Researcher: The target is a DUF4258 domain-containing protein from Eubacteriales: MDPKIVIRRAAENEEYYFDLPHALEEADKDAITVYDVEEVMIKGKINQKNPSKNRYRLRYKDIQIVVELVNCEVNIITVMREDRRDNYGKNL

The starting nanobody, numbered sequentially along its chain, is: QVQLQESGGGLVQAGGSLRLSCAASGSDISKFVMGWYRQAPGKQRELVAVIFRKQINYADSVKGRFTISRDNAKNTVYLQMDSLRPEDTAVYYCNAWDPDTTAERYWGQGTQVTVSS

Co-folded model of the target and the binder:
């Protein structure tokens, strides 16, 4: 199954989870709303994968999220605005 | 613009139970991140429990003893505290924010919980 399709459907159906409260607090610090996160899940592109952990970094506009697929669940692990120099080459 | 009012605190013996309530006004909290935090004297405020949509999370120190719940019809969040211990003694604060906006975080004024040995 294509992970991009799984992630998009999770957002469209609100069938996903956050690493609470951490992921939402990090989003808030960067002025990123849950609406923005869902937009990245739907419209974003996977630009980094770690298949051994089932983790995927998605990007849309200047927002990146890290998603983990575990036990048929889509989990939002972290959310950030891209700072060109600070985010370059960072590991999942 | 959201106002939060905690109630239900008090003095209780170790092993006892209390139920805290957080009544909200000014906005419908059904879509908010709602949480309970606590602060003991001289310590930083710490997360106790949080609820968002269907998802709930607890601090490790309260898992199995505390239960957060939400009644959207009453615009109220609860914290059921069972098997209370002296280390649970703190001021408990209700927290709310709408993660669909970059809205302000809202805090109640707190309710004292004191657990005697």
């Amino acid at each position: 199954m294509d992970p991009k399709i799984v992630i998009r459907r999770a957002a469209e159906n609100e069938e996903y989870y956050f690493d609470l409260p951490h992921a939402l607090e990090e989003a808030d610090k960067d002025a990123i709303t849950v609406y923005d996160v869902e937009e990245v899940m739907i419209k974003g592109k996977i630009n980094q994968k770690n298949p051994s952990k089932n983790r995927y970094r998605l990007r849309y506009k200047d927002i990146q999220i890290v998603v983990e697929l575990v036990n048929c669940e889509v989990n939002i692990i972290t959310v950030m605005r891209e700072d060109r120099r600070d985010n370059y080459g960072k590991n999942l | 613009q959201v106002q939060l009012q905690e109630s239900g605190g008090g003095l209780v013996q170790a092993g006892g139970s209390l139920r805290l309530s957080c009544a909200a006004s000014g906005s419908d909290i059904s879509k908010f991140v709602m949480g309970w935090y606590r602060q003991a004297p001289g310590k930083q405020r710490e997360l106790v429990a949080v609820i968002f949509r269907k998802q709930i999370n607890y601090a490790d120190s309260v898992k199995g003893r505390f239960t957060i719940s939400r009644d959207n019809a009453k615009n109220t969040v609860y914290l059921q505290m069972d098997s209370l211990r002296p280390e649970d003694t703190a001021v408990y604060y209700c927290n709310a924010w709408d993660p669909d906006t970059t809205a302000e975080r809202y805090w109640g004024q707190g309710t004292q919980v004191t657990v005697s040995s």

Modeller: All structures here, and all verdicts on whether binding rises, falls or holds, are computed rather than measured.

Researcher: What impact do V50T and R105G have on the binder?

Modeller: Predicted binding strength decreases sharply. In the parent sequence, binder Val50 in CDR2 rests against target Leu20, and Arg105 in CDR3 forms a salt bridge with target Asp28. The mutant has no reliable pose, so blaming lost hydrophobic contact or lost charge is only an inference.

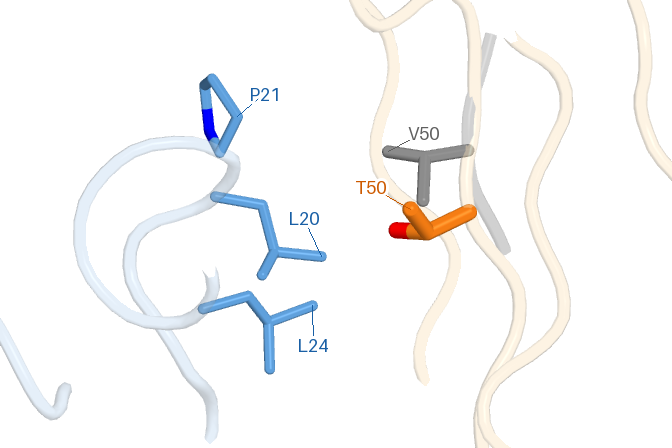
V50T is shown near target Leu20, Pro21 and Leu24, with the old side chain gray, the new one orange and target residues blue. Only one of the repeated predictions is pictured each time, with dashes for its possible hydrogen bonds; only those that persist from model to model count as bonds in the text.

Researcher: Weaker or stronger: the binder with V50L and R53L?

Modeller: Weaker, by prediction. Binder Arg53 in CDR2 forms salt bridges with target Glu14 and Glu38 and a hydrogen bond with Tyr16, which leucine cannot replace. Binder Leu50 meets target Pro21 instead of Leu20. Binder Lys31 picks up a salt bridge to Glu14, apparently too little compensation.

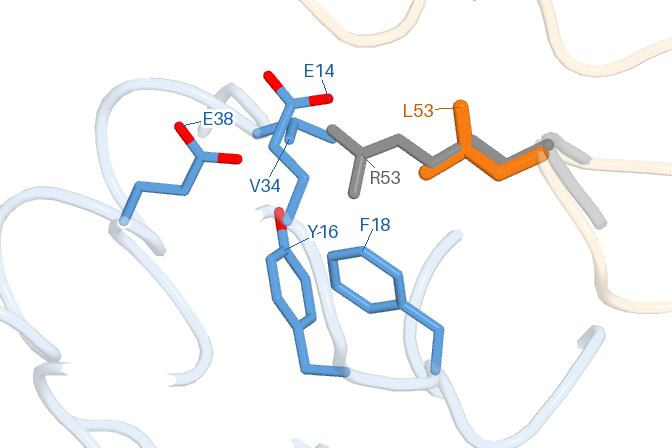
R53L is shown with target Glu14, Tyr16 and Glu38.

Researcher: Does binding rise after F52A and R53L?

Modeller: No, it is predicted to fall steeply, and the binder cannot be placed with confidence. Its Phe52 in CDR2 normally lies against target Phe18, Leu20 and Leu24. Alanine probably leaves that hydrophobic patch uncovered, while R53L removes the charge facing the target's glutamates.

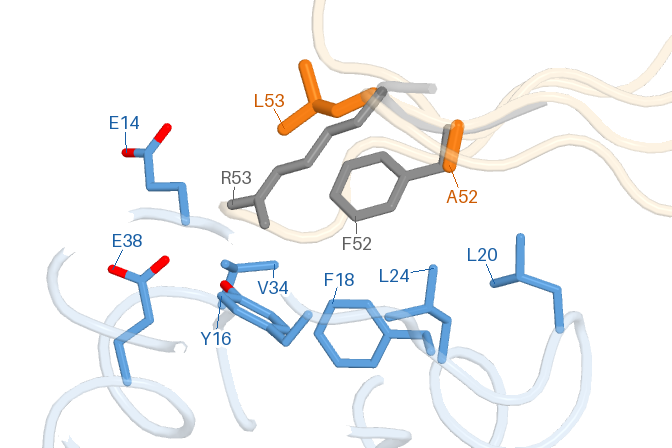
F52A and R53L appear with target Glu14, Phe18, Leu20, Leu24 and Glu38.

Researcher: How do F52G and P99F affect binding strength?

Modeller: Computed strength decreases greatly. Binder Pro99 in CDR3 sits against target Val34, and their backbones share a hydrogen bond. Phenylalanine may crowd that close approach, while glycine removes the ring at binder position 52. No dependable pose emerges to check either idea.

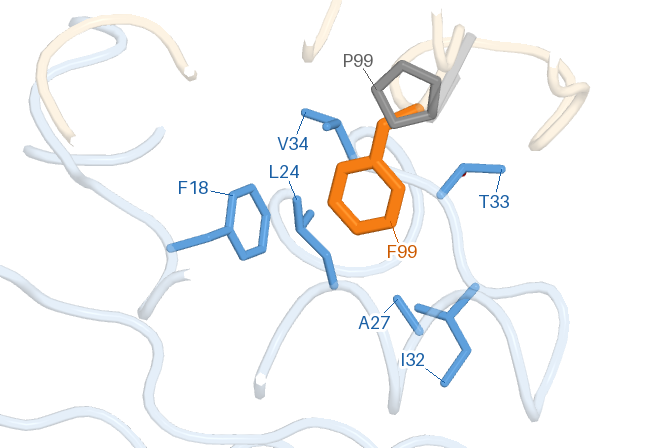
P99F is shown among target Leu24, Ile32, Thr33 and Val34.

Researcher: Is the binder weaker or stronger with Q55M and T102M?

Modeller: It is predicted to be weaker. Binder Gln55 in CDR2 contacts target Tyr17 and Leu20 and hydrogen-bonds to the Phe18 backbone. Methionine gives these up for target Tyr16. In CDR3, Met102 meets target Ile32 and Thr33, where threonine met Ala31. The new contacts seem not to repay those lost.

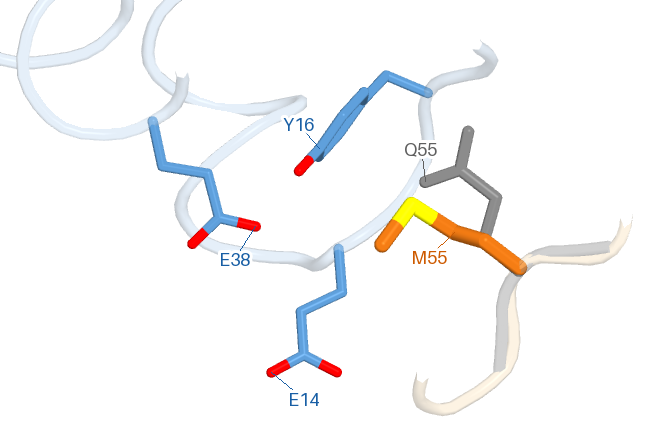
Q55M appears with target Glu14, Tyr16 and Glu38, with the old binder overlaid on the new pose.

Researcher: Determine whether binding rises after F52L and R105Y.

Modeller: No, modelled binding falls a long way, leaving no trustworthy pose. Leucine is hydrophobic but may cover target Phe18, Leu20 and Leu24 less well than a ring, and tyrosine cannot form the salt bridge with target Asp28. Either edit could be responsible.

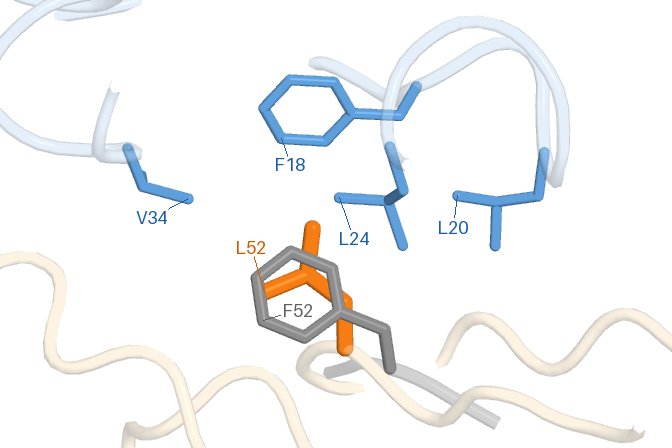
F52L is shown with target Phe18, Leu20, Leu24 and Val34.

Researcher: Identify the impact of D100Y and A103T.

Modeller: Predicted binding strength increases greatly, and both CDR3 edits enter the parent sequence. Binder Asp100 only grazes target Thr33, Val34 and Tyr35, whereas tyrosine settles against Val34 and Tyr35. An aromatic ring plausibly suits these helical residues better than a carboxylate. Binder position 103 just brushes target Asp28 before and after, so the contacts point toward Tyr100, though its effect is not isolated.

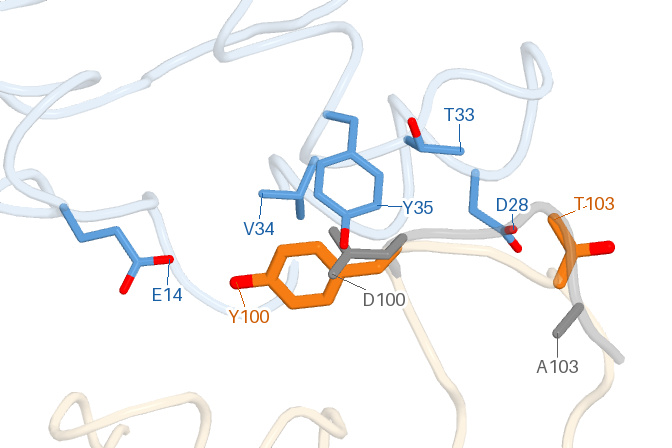
D100Y and A103T appear with target Asp28, Thr33, Val34 and Tyr35.

Researcher: Weaker or stronger with P99K and T101F?

Modeller: Much weaker than the new parent sequence, by prediction. Binder Lys99 contacts target Val34 and Tyr35 but lacks proline's contact with Leu24 and backbone hydrogen bond to Val34. Neither residue at binder position 101 engages the target steadily. The pose shifts, separating binder Val50 from target Pro21, and binder Phe52 from target Leu20 and Leu24. Proline's rigidity may help hold the loop in register.

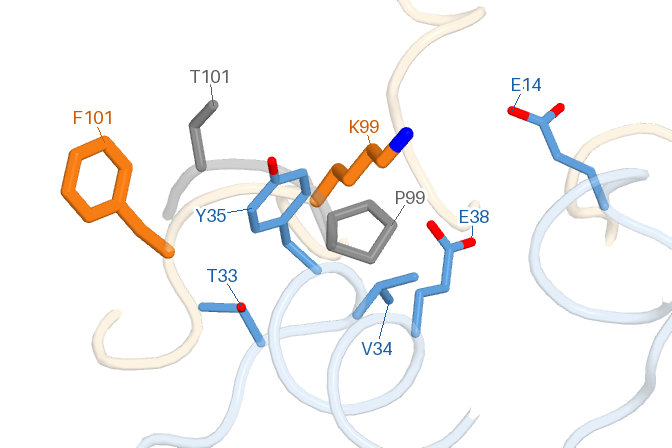
P99K and T101F appear near target Thr33, Val34 and Tyr35, with the old binder overlaid on the new pose.

Researcher: Does binding go up with F52Y and T103V?

Modeller: No, it is expected to fall. Binder Tyr52 keeps the contacts with target Phe18, Leu20 and Leu24, and Val103, like threonine, only skims target Asp28. However, binder Arg53 loses its hold on target Glu14, including the salt bridge. The added hydroxyl may nudge CDR2.

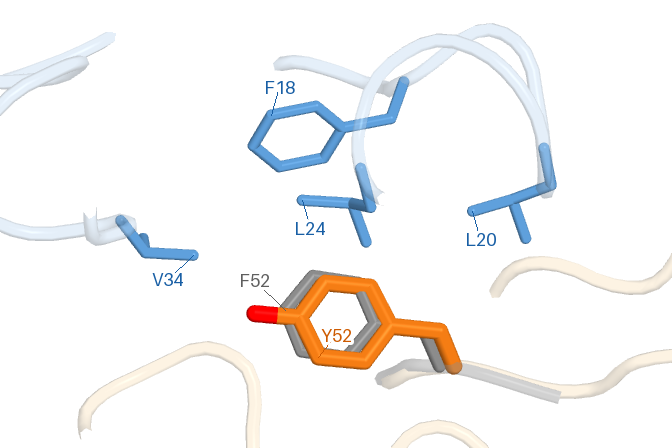
F52Y is shown with target Phe18, Leu20 and Leu24.

Researcher: What do R53T and N57L do to binding strength?

Modeller: It decreases sharply in the prediction. Short, neutral Thr53 loses the binder's links to target Glu14, Glu38 and Tyr16. Also in CDR2, Leu57 trades asparagine's hydrogen bond to the target Leu20 backbone for nonpolar contact with Leu20 and Pro21, and binder Val50 leaves Pro21. Nonpolar contact seems a poor substitute for these polar bonds.

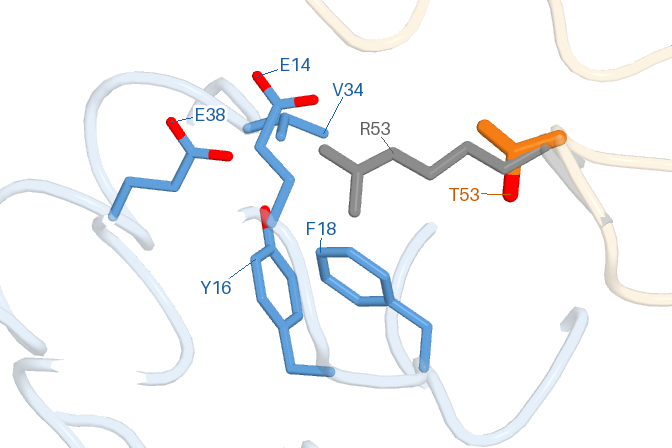
R53T is shown with target Glu14, Tyr16 and Glu38.

Researcher: Weaker or stronger: the mutant with K31R and I56T?

Modeller: Stronger, as modelled, so both edits join the parent sequence. Binder Lys31 in CDR1 has no stable partner, while arginine hydrogen-bonds to target Tyr35, perhaps thanks to its longer reach. Thr56 in CDR2 lightly brushes target Leu20, where isoleucine had no lasting contact. Binder Arg53 sits less snugly against target Glu14 but keeps the salt bridge. The two edits' contributions cannot be separated.

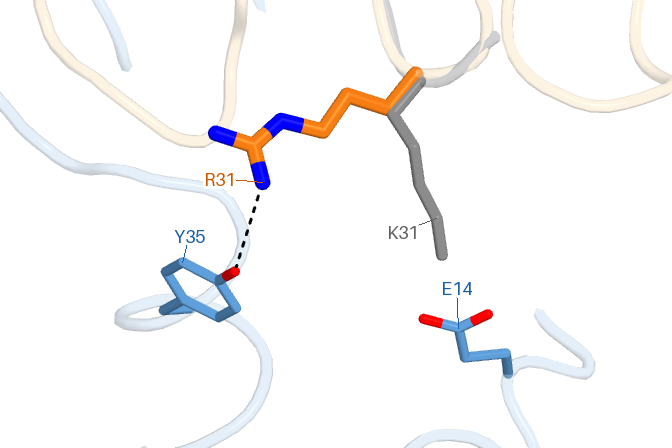
K31R is shown with target Glu14 and Tyr35.

Researcher: Determine whether binding rises after Q55I and R105Y.

Modeller: No, computed binding falls heavily. Binder Ile55 still touches target Tyr17 and Leu20, but its side chain cannot hydrogen-bond to the Phe18 backbone. Binder Tyr105 lies against target Asp28 with a hydrogen bond in place of the salt bridge, and binder Arg53 loses its bridge to target Glu14. Staying in contact apparently does not replace polar pairing.

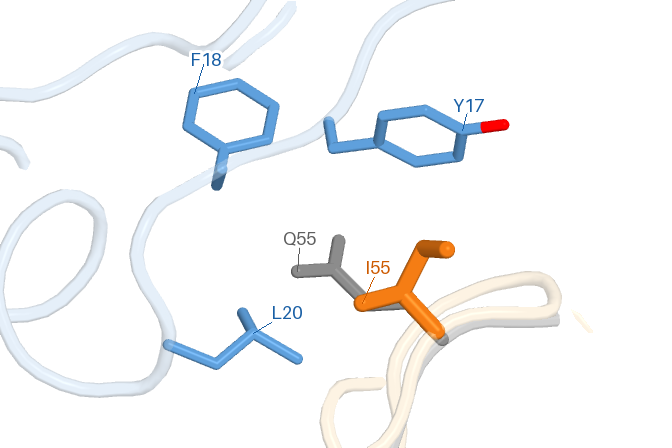
Q55I is shown with target Tyr17, Phe18 and Leu20.

Researcher: What is the impact of Y100T and R105K?

Modeller: Predicted binding strength decreases. Binder Thr100 still meets target Val34 and Tyr35, and binder Lys105 still pairs with target Asp28. Binder Phe52 gains contact with Val34, while Arg53 no longer rests on target Tyr16. The contacts explain little here, though smaller side chains may bury less surface.

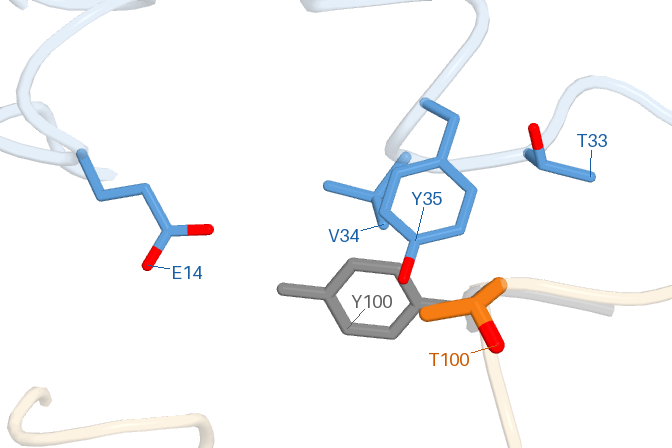
Y100T is shown with target Thr33, Val34 and Tyr35.

Researcher: Is binding weaker or stronger with T101V and T102G?

Modeller: Neither: it is predicted to be about the same, so the parent sequence stays. Binder position 101 only grazes target Thr33 either way. Binder Gly102 gives up target Ala31 and just brushes Asp28, while binder Arg53 regains close contact with target Glu14. These CDR3 threonines look peripheral.

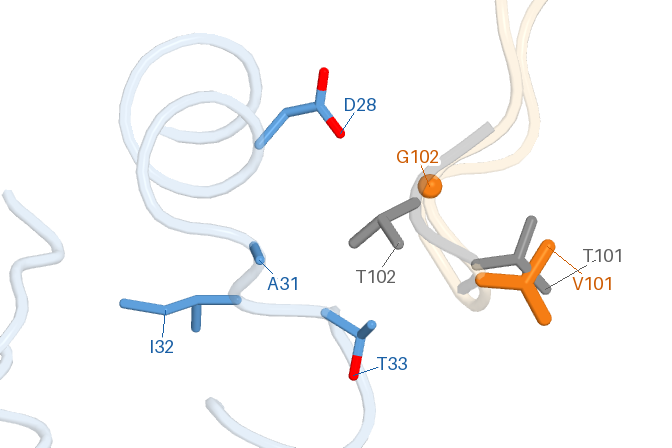
T101V and T102G appear with target Asp28, Ala31 and Thr33.

Researcher: Does binding rise after V50T and W97F?

Modeller: No, it is predicted to fall steeply. Binder Trp97 in CDR3 spans target Leu24 and Asp28, whereas the smaller phenylalanine hardly reaches Leu24. Binder Thr50 keeps target Leu20 but loses Pro21. Both edits probably loosen the fit against this helix.

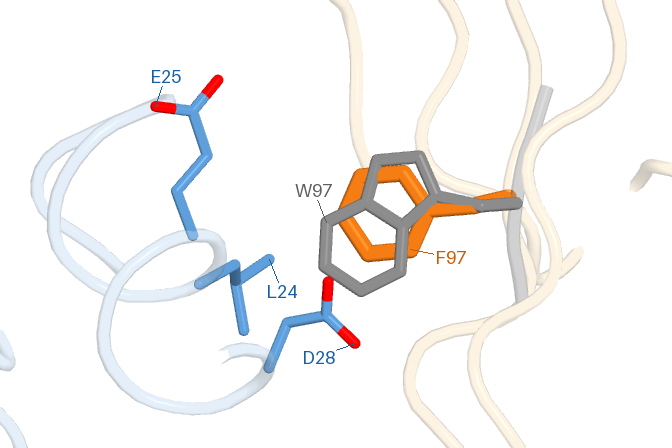
W97F is shown with target Leu24, Glu25 and Asp28.

Researcher: Identify the impact of V50Y and R53K.

Modeller: Modelled binding strength decreases greatly. Despite its charge, binder Lys53 scarcely reaches target Glu14 and loses arginine's salt bridges and hydrogen bond, suggesting that the guanidinium group matters. Binder Tyr50 keeps target Leu20 and Pro21 and adds a hydrogen bond to the Pro21 backbone, but its bulk may be why binder Phe52 leaves Leu20.

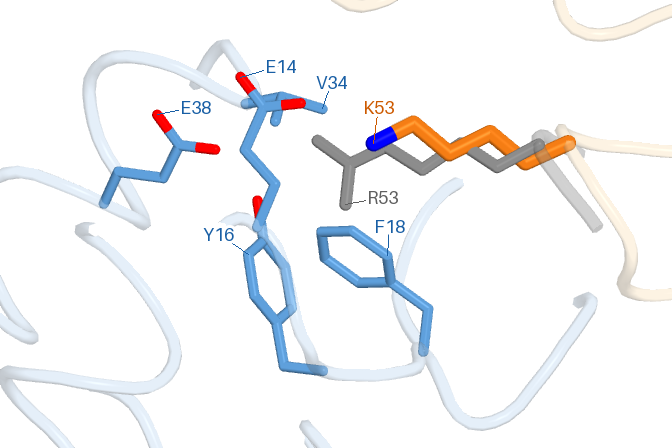
R53K is shown with target Glu14, Tyr16 and Glu38.

Researcher: Weaker or stronger with F52H and N57H?

Modeller: Much weaker, by prediction. Binder His52 retains target Phe18, Leu20 and Leu24, and binder His57 keeps the Leu20 backbone bond while adding contact with Leu20 and Pro21. Yet binder Val50 loses Pro21, and Arg53 loses its salt bridge to target Glu14. Histidine may be too polar for this hydrophobic patch.

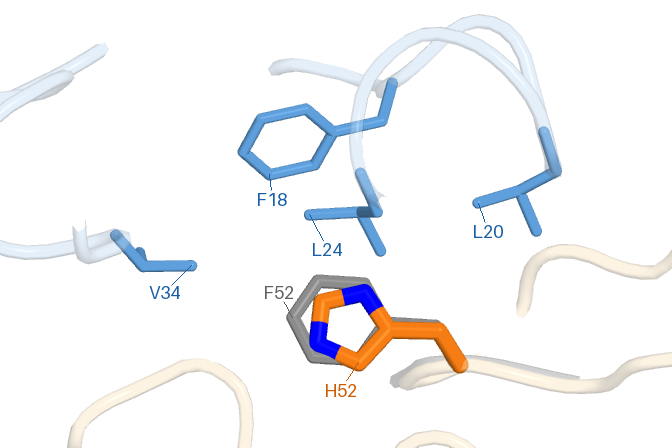
F52H is shown with target Phe18, Leu20 and Leu24.

Researcher: Which design is best overall?

Modeller: The one carrying K31R, I56T, D100Y and A103T, which has a confidently modelled interface and is predicted to bind far better than the start: QVQLQESGGGLVQAGGSLRLSCAASGSDISRFVMGWYRQAPGKQRELVAVIFRKQTNYADSVKGRFTISRDNAKNTVYLQMDSLRPEDTAVYYCNAWDPYTTTERYWGQGTQVTVSS

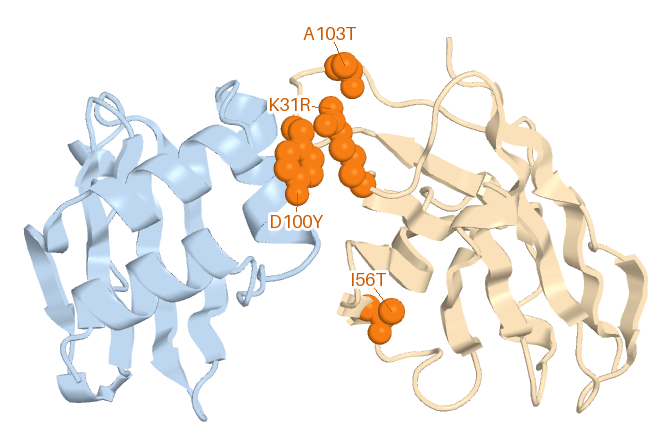
The final complex shows the target in pale blue and the binder in pale orange, with side chains that differ from the start as orange spheres.

Researcher: What does this target want from a binder?

Modeller: The predictions favor a hydrophobic centre surrounded by specific polar bonds. In the centre, binder Phe52 covers target Phe18, Leu20 and Leu24, supported by the binder's compact Val50, large Trp97 and rigid Pro99. Around it, they favor binder Arg53 facing target Glu14, Glu38 and Tyr16, binder Arg105 facing target Asp28, and the binder's Gln55 and Asn57 amides bonding to the target backbone. The gains come with new contacts at target Val34 and Tyr35, from an aromatic ring at binder position 100 and arginine at 31.

Because the edits come in pairs, each preference is an inference. With that caution, the predictions argue against making binder Phe52 smaller or more polar, shrinking Trp97, replacing Val50 or Pro99, trading the amides for hydrophobic side chains, or exchanging Arg53 or Arg105, even for lysine.